A proline in a loop between two strands stood out at this site on the chloroplastic ATP synthase epsilon chain of Emiliania huxleyi. The binder was an antibody Fv, numbered here sequentially along each chain. All structures and binding outcomes were computed, not measured.

Target sequence: MSLNVRVITPDRIVWDANAEELILPSSTGQLGILTDHAPLLTALDIGVMRLKTGGNWISFVLMEGFAEVEDNKITILCNGAEEGASIDASTAQAALEKVTLLVDEAATKKEKIEATIELRKAKARLQAVA

Starting binder: VH: QVQLQESGPGLVKPSETLSLTCTVSGFSVSNSMLHWVRQAPGKGLEWLGVILGKLFSVYNTPFTSRLTISVDTSKNQFSLKLSSVTAADTAVYYCARLSFDLTLHWGQGTLVTVSS VL: EIVLTQSPDFQSVTPKEKVTITCRASQSVKKYLHWYQQKPDQSPKLLIKHASESVSGIPSRFSGSGSGTDFTLTINSLEAEDAATYYCQQIREFPITFGQGTKLEIK

Predicted starting complex, target first:
């Protein structure tokens, strides 16, 4: 028995396939989903979703959104999703370094908030390629 | 059990704003992908846009300057506003919900006529 | 945006005949193609989902096939009640788009 996982963004269906196991970046922390999980609706933070298929782990960077779990079906509705395999590791590392400096150099509260969001995204992108 | 019902005035004058409400039951408007689709008399189906709670909305390109889709969680309703209407906006308007199987569950539709 | 082109636009058919309607997408929609039937003054009714999957309550004479860019709706042994307009619809990406429609009439 497996999970049916769908990832939907404002652009398109990004992923629609089966998985053995799913790990979500829930707003309350990392959340693992196996078959026969109880019904659940949770908010998602910027972070890495991991899914196990064919014995291998695949990673996605998710922006904010929701996950709904019911009857081994998981629907991820989020502002953006990027598959880890499409991310270049050296580019992700460089982006993290750049954004870290932006956080350090932020002069206003607004600039600090915006840079911190970019930092979370950059960290997630680097984690997804690992 | 999932039900959607459109409501609003059947007649709107040119240059005014067309305003419709979809009342739903069997699900929450705050975490469902909710759509508006229209059909001019004798013509095909035209997708207008989608909203997902407070998270995002996507409007079909011809409508980006005139269309607003919004949710009212306290009433479990979502709405359409289309500004600056013309006779070309005369159509049956449907609200719909995207289900888990990626199919639309449609309301009954409501005819809106744009006429002076 | 993905354009769906149906063929034919119109067909007059005799009951009991086999009817084939095609839908061609301007780029791949994989399996994310649905078929709808619409009768006058009614909302669209789902006939076939995901190119070929059956829908509960739909007569077995309706079937779908295809994937990617080329799709077919087949009505085996047409009945008088099947006089309607038929639409394909893709959900691979937004904006959601529909074919222009195929009107079937009974001779």
């Amino acid at each position: 028995m497996s999970l049916n996982v769908r990832v939907i963004t404002p652009d398109r269906i990004v992923w629609d396939a089966n998985a053995e196991e799913l790990i979500l970046p829930s707003s309350t922390g990392q959340l693992g989903i196996l078959t026969d999980h109880a019904p659940l609706l949770t908010a998602l933070d910027i972070g890495v979703m991991r899914l196990k298929t064919g014995g291998n782990w695949i990673s996605f960077v998710l922006m904010e959104g929701f996950a709904e779990v019911e009857d081994n079906k998981i629907t991820i509705l989020c502002n953006g999703a990027e598959e880890g395999a499409s991310i270049d590791a050296s580019t992700a590392q460089a982006a993290l370094e750049k954004v870290t400096l932006l956080v350090d150099e932020a002069a206003t509260k607004k600039e600090k908030i915006e840079a911190t969001i970019e930092l979370r995204k950059a960290k997630a992108r680097l984690q997804a390629v690992a | 059990q999932v039900q959607l019902q459109e409501s609003g005035p059947g007649l709107v004058k040119p240059s005014e704003t067309l305003s419709l409400t979809c009342t739903v039951s069997g699900f929450s408007v705050s975490n469902s992908m909710l759509h508006w689709v229209r059909q001019a008399p004798g013509k095909g189906l035209e997708w207008l846009g989608v909203i997902l709670g407070k998270l995002f909305s996507v409007y079909n390109t011809p409508f980006t300057s005139r269309l607003t889709i919004s949710v009212d969680t306290s009433k479990n309703q979502f709405s359409l506003k289309l500004s600056s209407v013309t006779a070309a906006d005369t159509a049956v308007y449907y609200c719909a919900r995207l289900s888990f199987d990626l199919t639309l569950h449609w309301g009954q539709g409501t005819l809106v006529t744009v006429s002076s | 945006e993905i354009v769906l082109t149906q063929s034919p636009d119109f067909q007059s058919v005799t009951p009991k005949e086999k009817v084939t309607i095609t839908c061609r997408a301007s780029q791949s929609v994989k399996k994310y193609l649905h078929w709808y039937q619409q009768k006058p003054d009614q909302s669209p009714k789902l006939l076939i989902k995901h190119a070929s999957e059956s829908v509960s309550g739909i007569p077995s004479r309706f079937s779908g096939s295809g994937s990617g860019t080329d799709f077919t709706l087949t009505i085996n042994s047409l009945e008088a009640e099947d006089a309607a307009t038929y639409y394909c619809q893709q959900i691979r990406e937004f904006p959601i788009t529909f074919g222009q429609g195929t009107k079937l009439e009974i001779k």

At the start, that proline, target P10, touched heavy-chain F56 and V58 and light-chain F94.

## Variant 1

Light-chain R92->Y with F94->A was predicted to enhance affinity. Both CDR-L3 positions kept their backbone hydrogen bonds, to target I13 and D11 respectively. Tyrosine removed a positive charge near target R12, while alanine gave up target P10, which heavy-chain M33 and V50 now reached. Either reduced repulsion or repacking may have helped, and both replacements were carried forward.

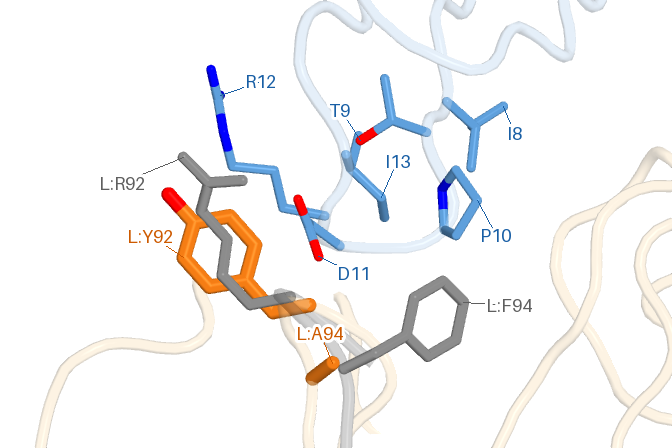
Light-chain F94->A and R92->Y beside target I8 through I13, with old side chains gray, new ones orange and target residues blue. The close-ups each come from a single predicted structure, whose polar contacts are dashed; the text follows the consensus of the predictions, so the two can differ.

## Variant 2

The binder bearing heavy-chain V50->W and L55->N was modelled to engage far less tightly than the running best. In CDR-H2, position 50 traded target P10 for L77, and position 55 lost target E64 and N79. The binder shifted, perhaps to accommodate tryptophan, and heavy-chain M33 left target I8 and T9.

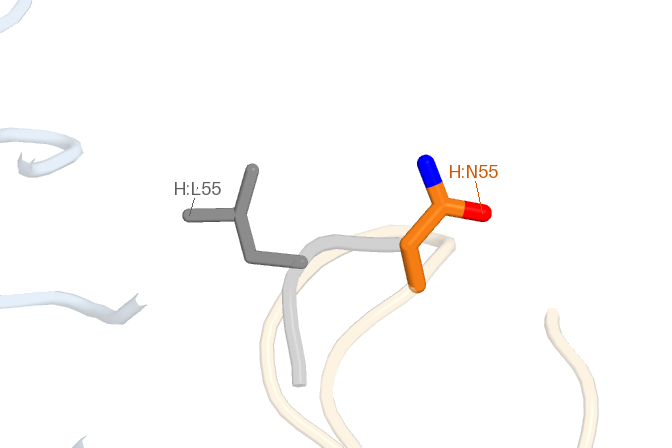
Heavy-chain L55->N, with the old binder superposed on the new pose and no target residue near enough to draw.

## Variant 3

The heavy-chain L52->V, light-chain E93->R variant was expected to bind far more weakly. It could not be placed reliably. Shortening the leucine may have cost packing against target L77 and C78, while arginine may have repelled target R12, the glutamate's former neighbor.

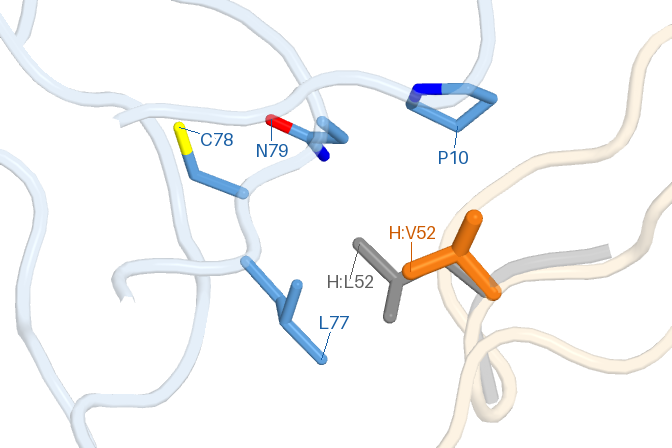
Heavy-chain L52->V, overlaid on the earlier pose near target P10, L77, C78 and N79.

## Variant 4

Light-chain Y32->H, I91->W and A94->R were together predicted to lower affinity sharply. Previously, Y32 had hydrogen-bonded to target D16, I91 had grazed target I13, and A94 had rested against target D11. Crowding in CDR-L3 was plausible, but no dependable arrangement emerged to show it.

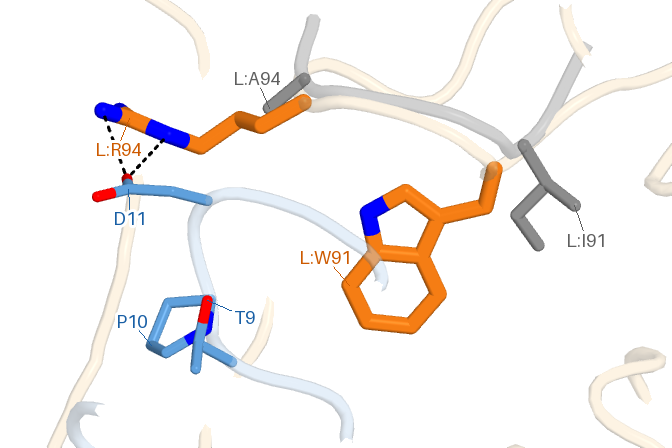
Light-chain A94->R and I91->W near target T9, P10 and D11.

## Variant 5

With heavy-chain V58->H and light-chain A94->K, modelled engagement was much looser. The original side chains had met target P10 and D11, respectively. Larger, polar ones may have fitted that loop poorly, although the binder's placement was uncertain.

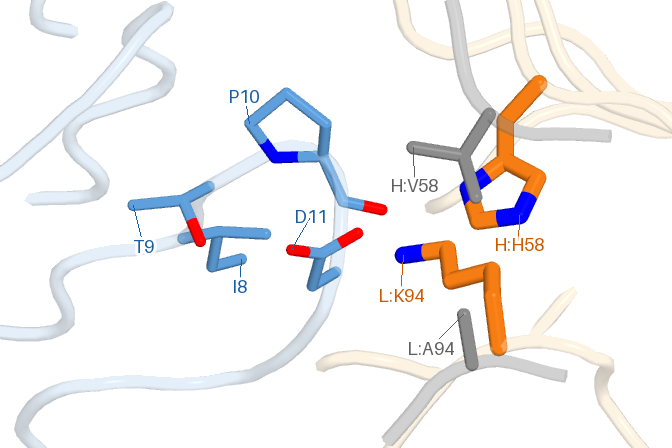
Light-chain A94->K and heavy-chain V58->H around target I8 through D11.

## Variant 6

Heavy-chain L98->I and F100->S with light-chain Y32->F gave much weaker expected binding. In CDR-H3, L98 had only brushed target I8, whereas F100 had covered target E68, T75 and L77. Losing that ring was a likely cause, though light-chain Y32 also lost its hydroxyl, and no trustworthy complex separated the effects.

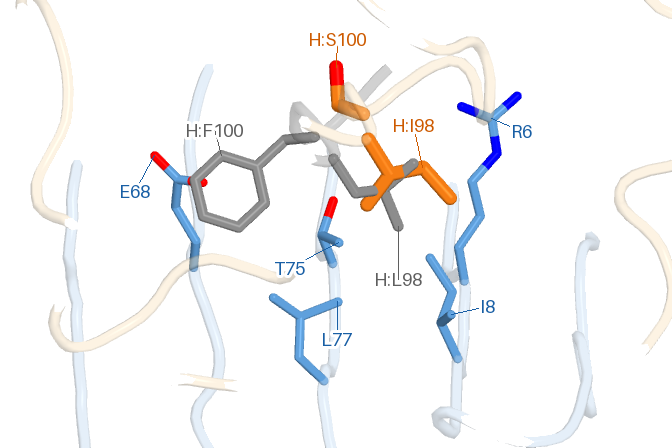
Heavy-chain F100->S and L98->I with target R6, I8, E68, T75 and L77.

## Variant 7

Heavy-chain S30->R, L52->N and V58->Y were computed to be affinity-lowering. Position 30 still only skimmed target F66. N52 exchanged packing against target L77 and C78 for a hydrogen bond to N79, and position 58 moved from target P10 to D11. The polar contact apparently could not repay the lost nonpolar ones.

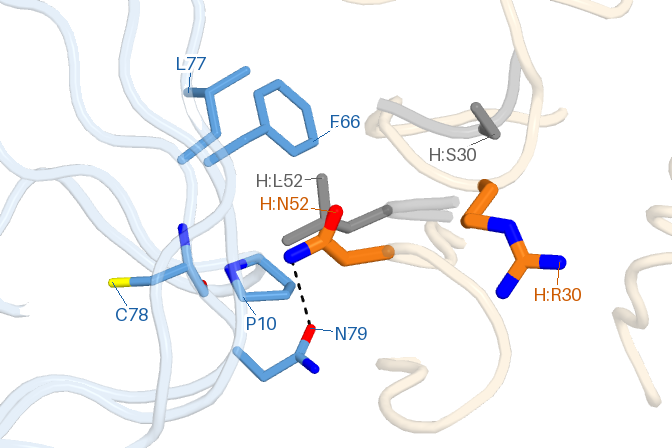
Heavy-chain L52->N and S30->R near target F66, L77, C78 and N79.

## Variant 8

The binder bearing heavy-chain N31->R and D101->E with light-chain A94->S was predicted to engage about as tightly as the running best. Heavy-chain R31 added target L41, E101 stayed marginal to target R6, and light-chain S94 hydrogen-bonded to target P10's backbone. Serine's small size seemed acceptable, but these replacements were not kept.

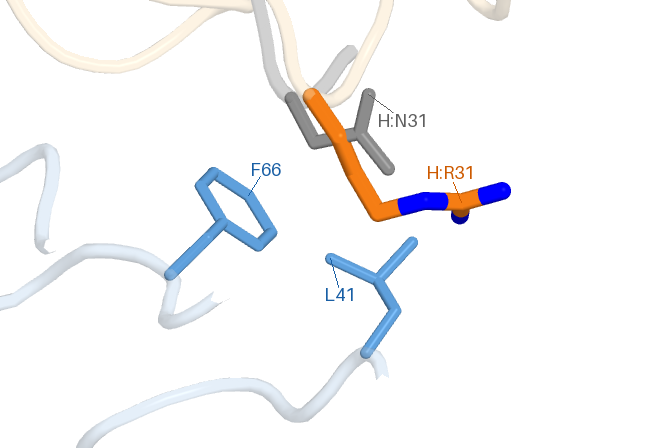
Heavy-chain N31->R beside target L41 and F66.

## Variant 9

The variant combining heavy-chain K54->S with light-chain K30->Y and A94->K was expected to bind more weakly. The first two positions had no persistent target contact before or after. K94 kept its backbone bond to target D11 but lost the packing, and heavy-chain M33 lost target I8, T9 and P10. Lysine's length may have unseated that loop.

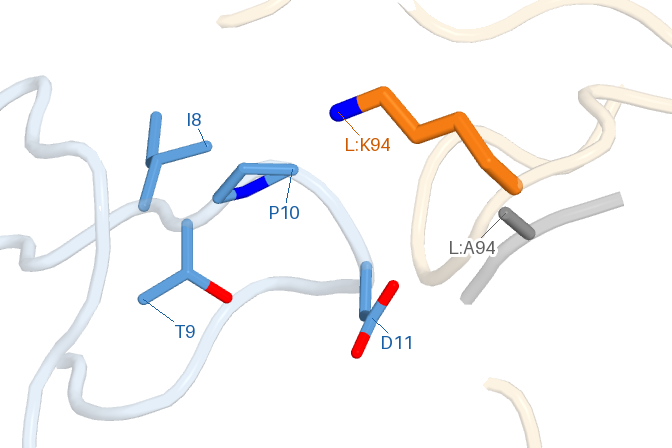
Light-chain A94->K next to target I8 through D11.

## Variant 10

Heavy-chain N31->Y, L52->M and F56->K were predicted to enhance affinity. Y31 stayed against target F66. Flexible M52 retained target L77 and C78 while adding P10, G65, F66 and N79, and K56 formed a salt bridge with target D11. Broader packing and charge pairing could both have contributed, and all three replacements joined the running best.

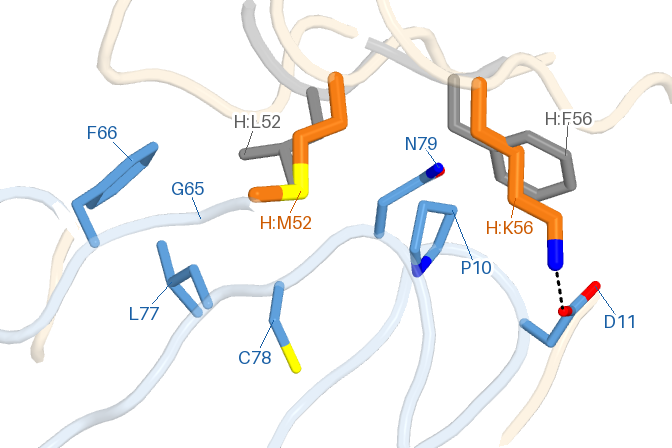
Heavy-chain L52->M and F56->K among target P10, D11, F66, L77 and N79.

## Variant 11

With heavy-chain K54->N, S57->A and V58->L, modelled engagement roughly matched the running best, which was retained. Positions 54 and 57 remained without lasting contacts. L58 reached target D11 as well as P10, but heavy-chain K56 lost its salt bridge and L55 left target E64, possibly offsetting the gain.

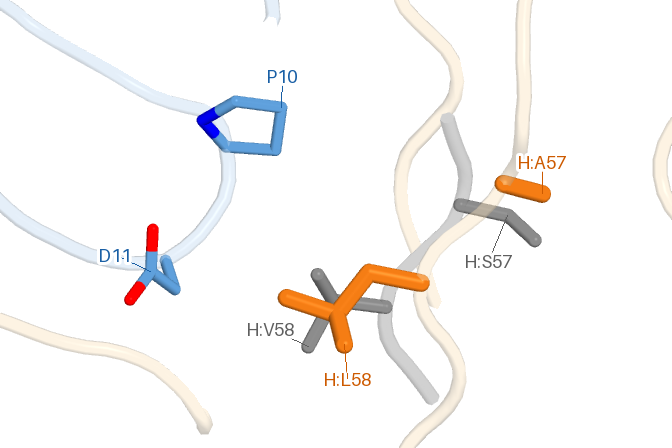
Heavy-chain V58->L and S57->A with target P10 and D11.

## Variant 12

Heavy-chain K56->N and V58->N with light-chain E93->Q gave expected binding on par with the running best. The asparagines hydrogen-bonded to target N79 and D11, respectively, in place of the salt bridge and their predecessors' packing against target P10. Light-chain Q93 still touched target R12. This seemingly even exchange was not carried forward.

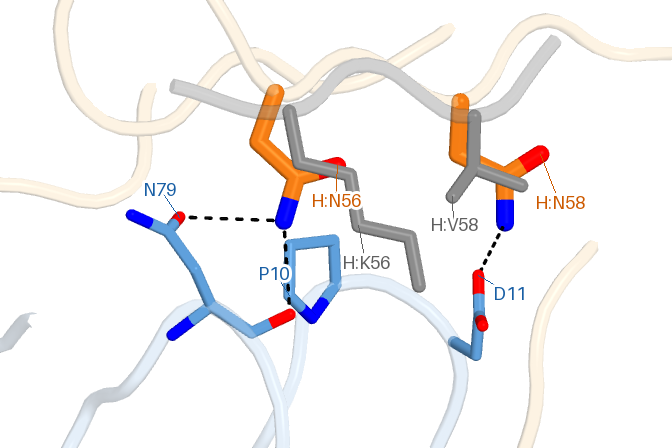
Heavy-chain K56->N and V58->N near target P10, D11 and N79.

## Variant 13

Heavy-chain K54->N, L55->G and V58->L were computed to be affinity-enhancing and were kept. N54 now hydrogen-bonded to target N79, L58 spanned target P10 and D11, and heavy-chain Y31 gained target L41. Position 55's contacts and K56's salt bridge disappeared. Variant 11 had shared two of these replacements, so glycine may have let CDR-H2 bend toward target N79, although the variants also differed at position 57.

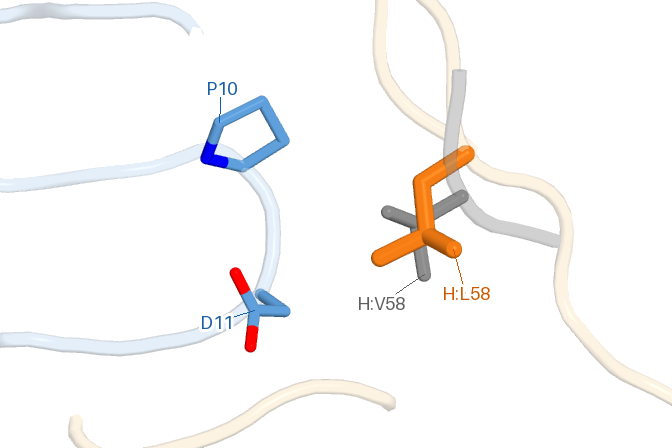
Heavy-chain V58->L beside target P10 and D11.

## Variant 14

The binder bearing heavy-chain S32->F and L102->D with light-chain E93->Q was predicted to engage far less tightly. Heavy-chain position 32 stayed peripheral, and light-chain Q93 settled against target R12. Heavy-chain D102 formed a salt bridge with target R6 but surrendered leucine's packing against target R6 and I8. Shielding a carboxylate from water may have cost more than the bridge returned.

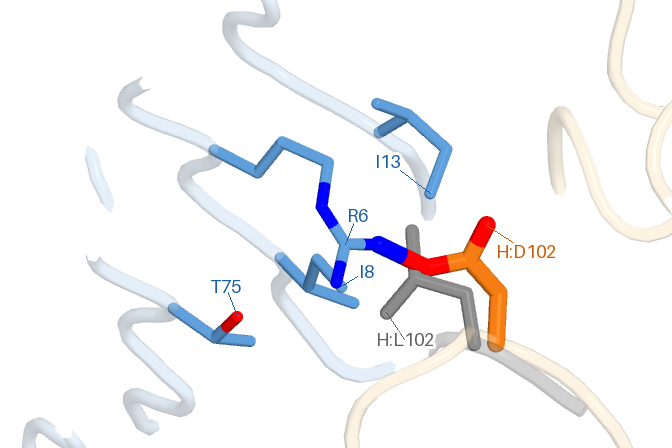
Heavy-chain L102->D among target R6, I8, I13 and T75.

## Variant 15

The heavy-chain Y31->W, light-chain Y32->F variant was expected to bind comparably to the running best and was not kept. Tryptophan extended to target T42 and A43, while phenylalanine preserved packing against target I13 and D16 without the hydrogen bond. The effects may have been small or may have cancelled.

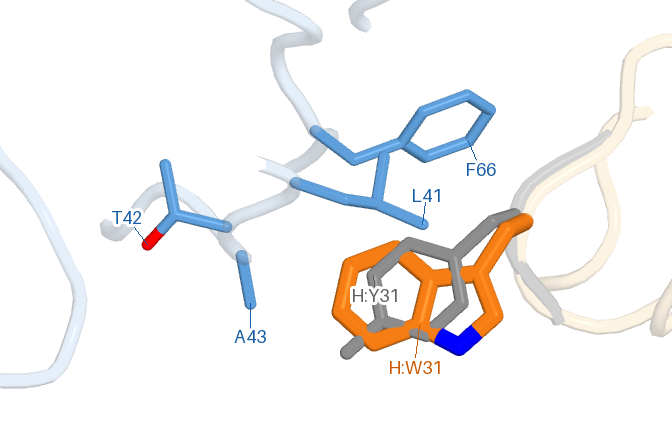
Heavy-chain Y31->W beside target L41, T42, A43 and F66.

## What the predictions favored

Variant 13 was the overall best, with a confidently modelled interface and far better predicted binding than the start. It carried heavy-chain N31->Y, L52->M, K54->N, L55->G, F56->K and V58->L, plus light-chain R92->Y and F94->A.

Final binder: VH: QVQLQESGPGLVKPSETLSLTCTVSGFSVSYSMLHWVRQAPGKGLEWLGVIMGNGKSLYNTPFTSRLTISVDTSKNQFSLKLSSVTAADTAVYYCARLSFDLTLHWGQGTLVTVSS VL: EIVLTQSPDFQSVTPKEKVTITCRASQSVKKYLHWYQQKPDQSPKLLIKHASESVSGIPSRFSGSGSGTDFTLTINSLEAEDAATYYCQQIYEAPITFGQGTKLEIK

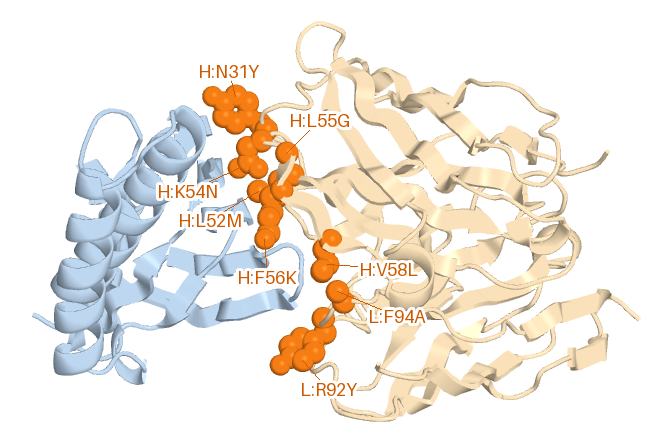
The final complex, with the target pale blue, the binder pale orange and replaced side chains as orange spheres.

Because replacements came in groups, individual preferences remained inferences. The predictions favored nonpolar heavy-chain M33, M52, F100 and L102 over the target surface around I8, F66 and L77, with heavy-chain V50 and L58 against target P10. At the edges, they favored an aromatic at heavy-chain 31, and heavy-chain N54 beside a flexible G55.

In the light chain, they favored an aromatic at 32, an uncharged 92 and a small 94, with the latter two backbones bonded to target I13 and D11. They disfavored bulk at light-chain 94 or heavy-chain 50, positive charge near target R12, and shorter or polar side chains at heavy-chain 52, 100 and 102, even where a new hydrogen bond or salt bridge formed.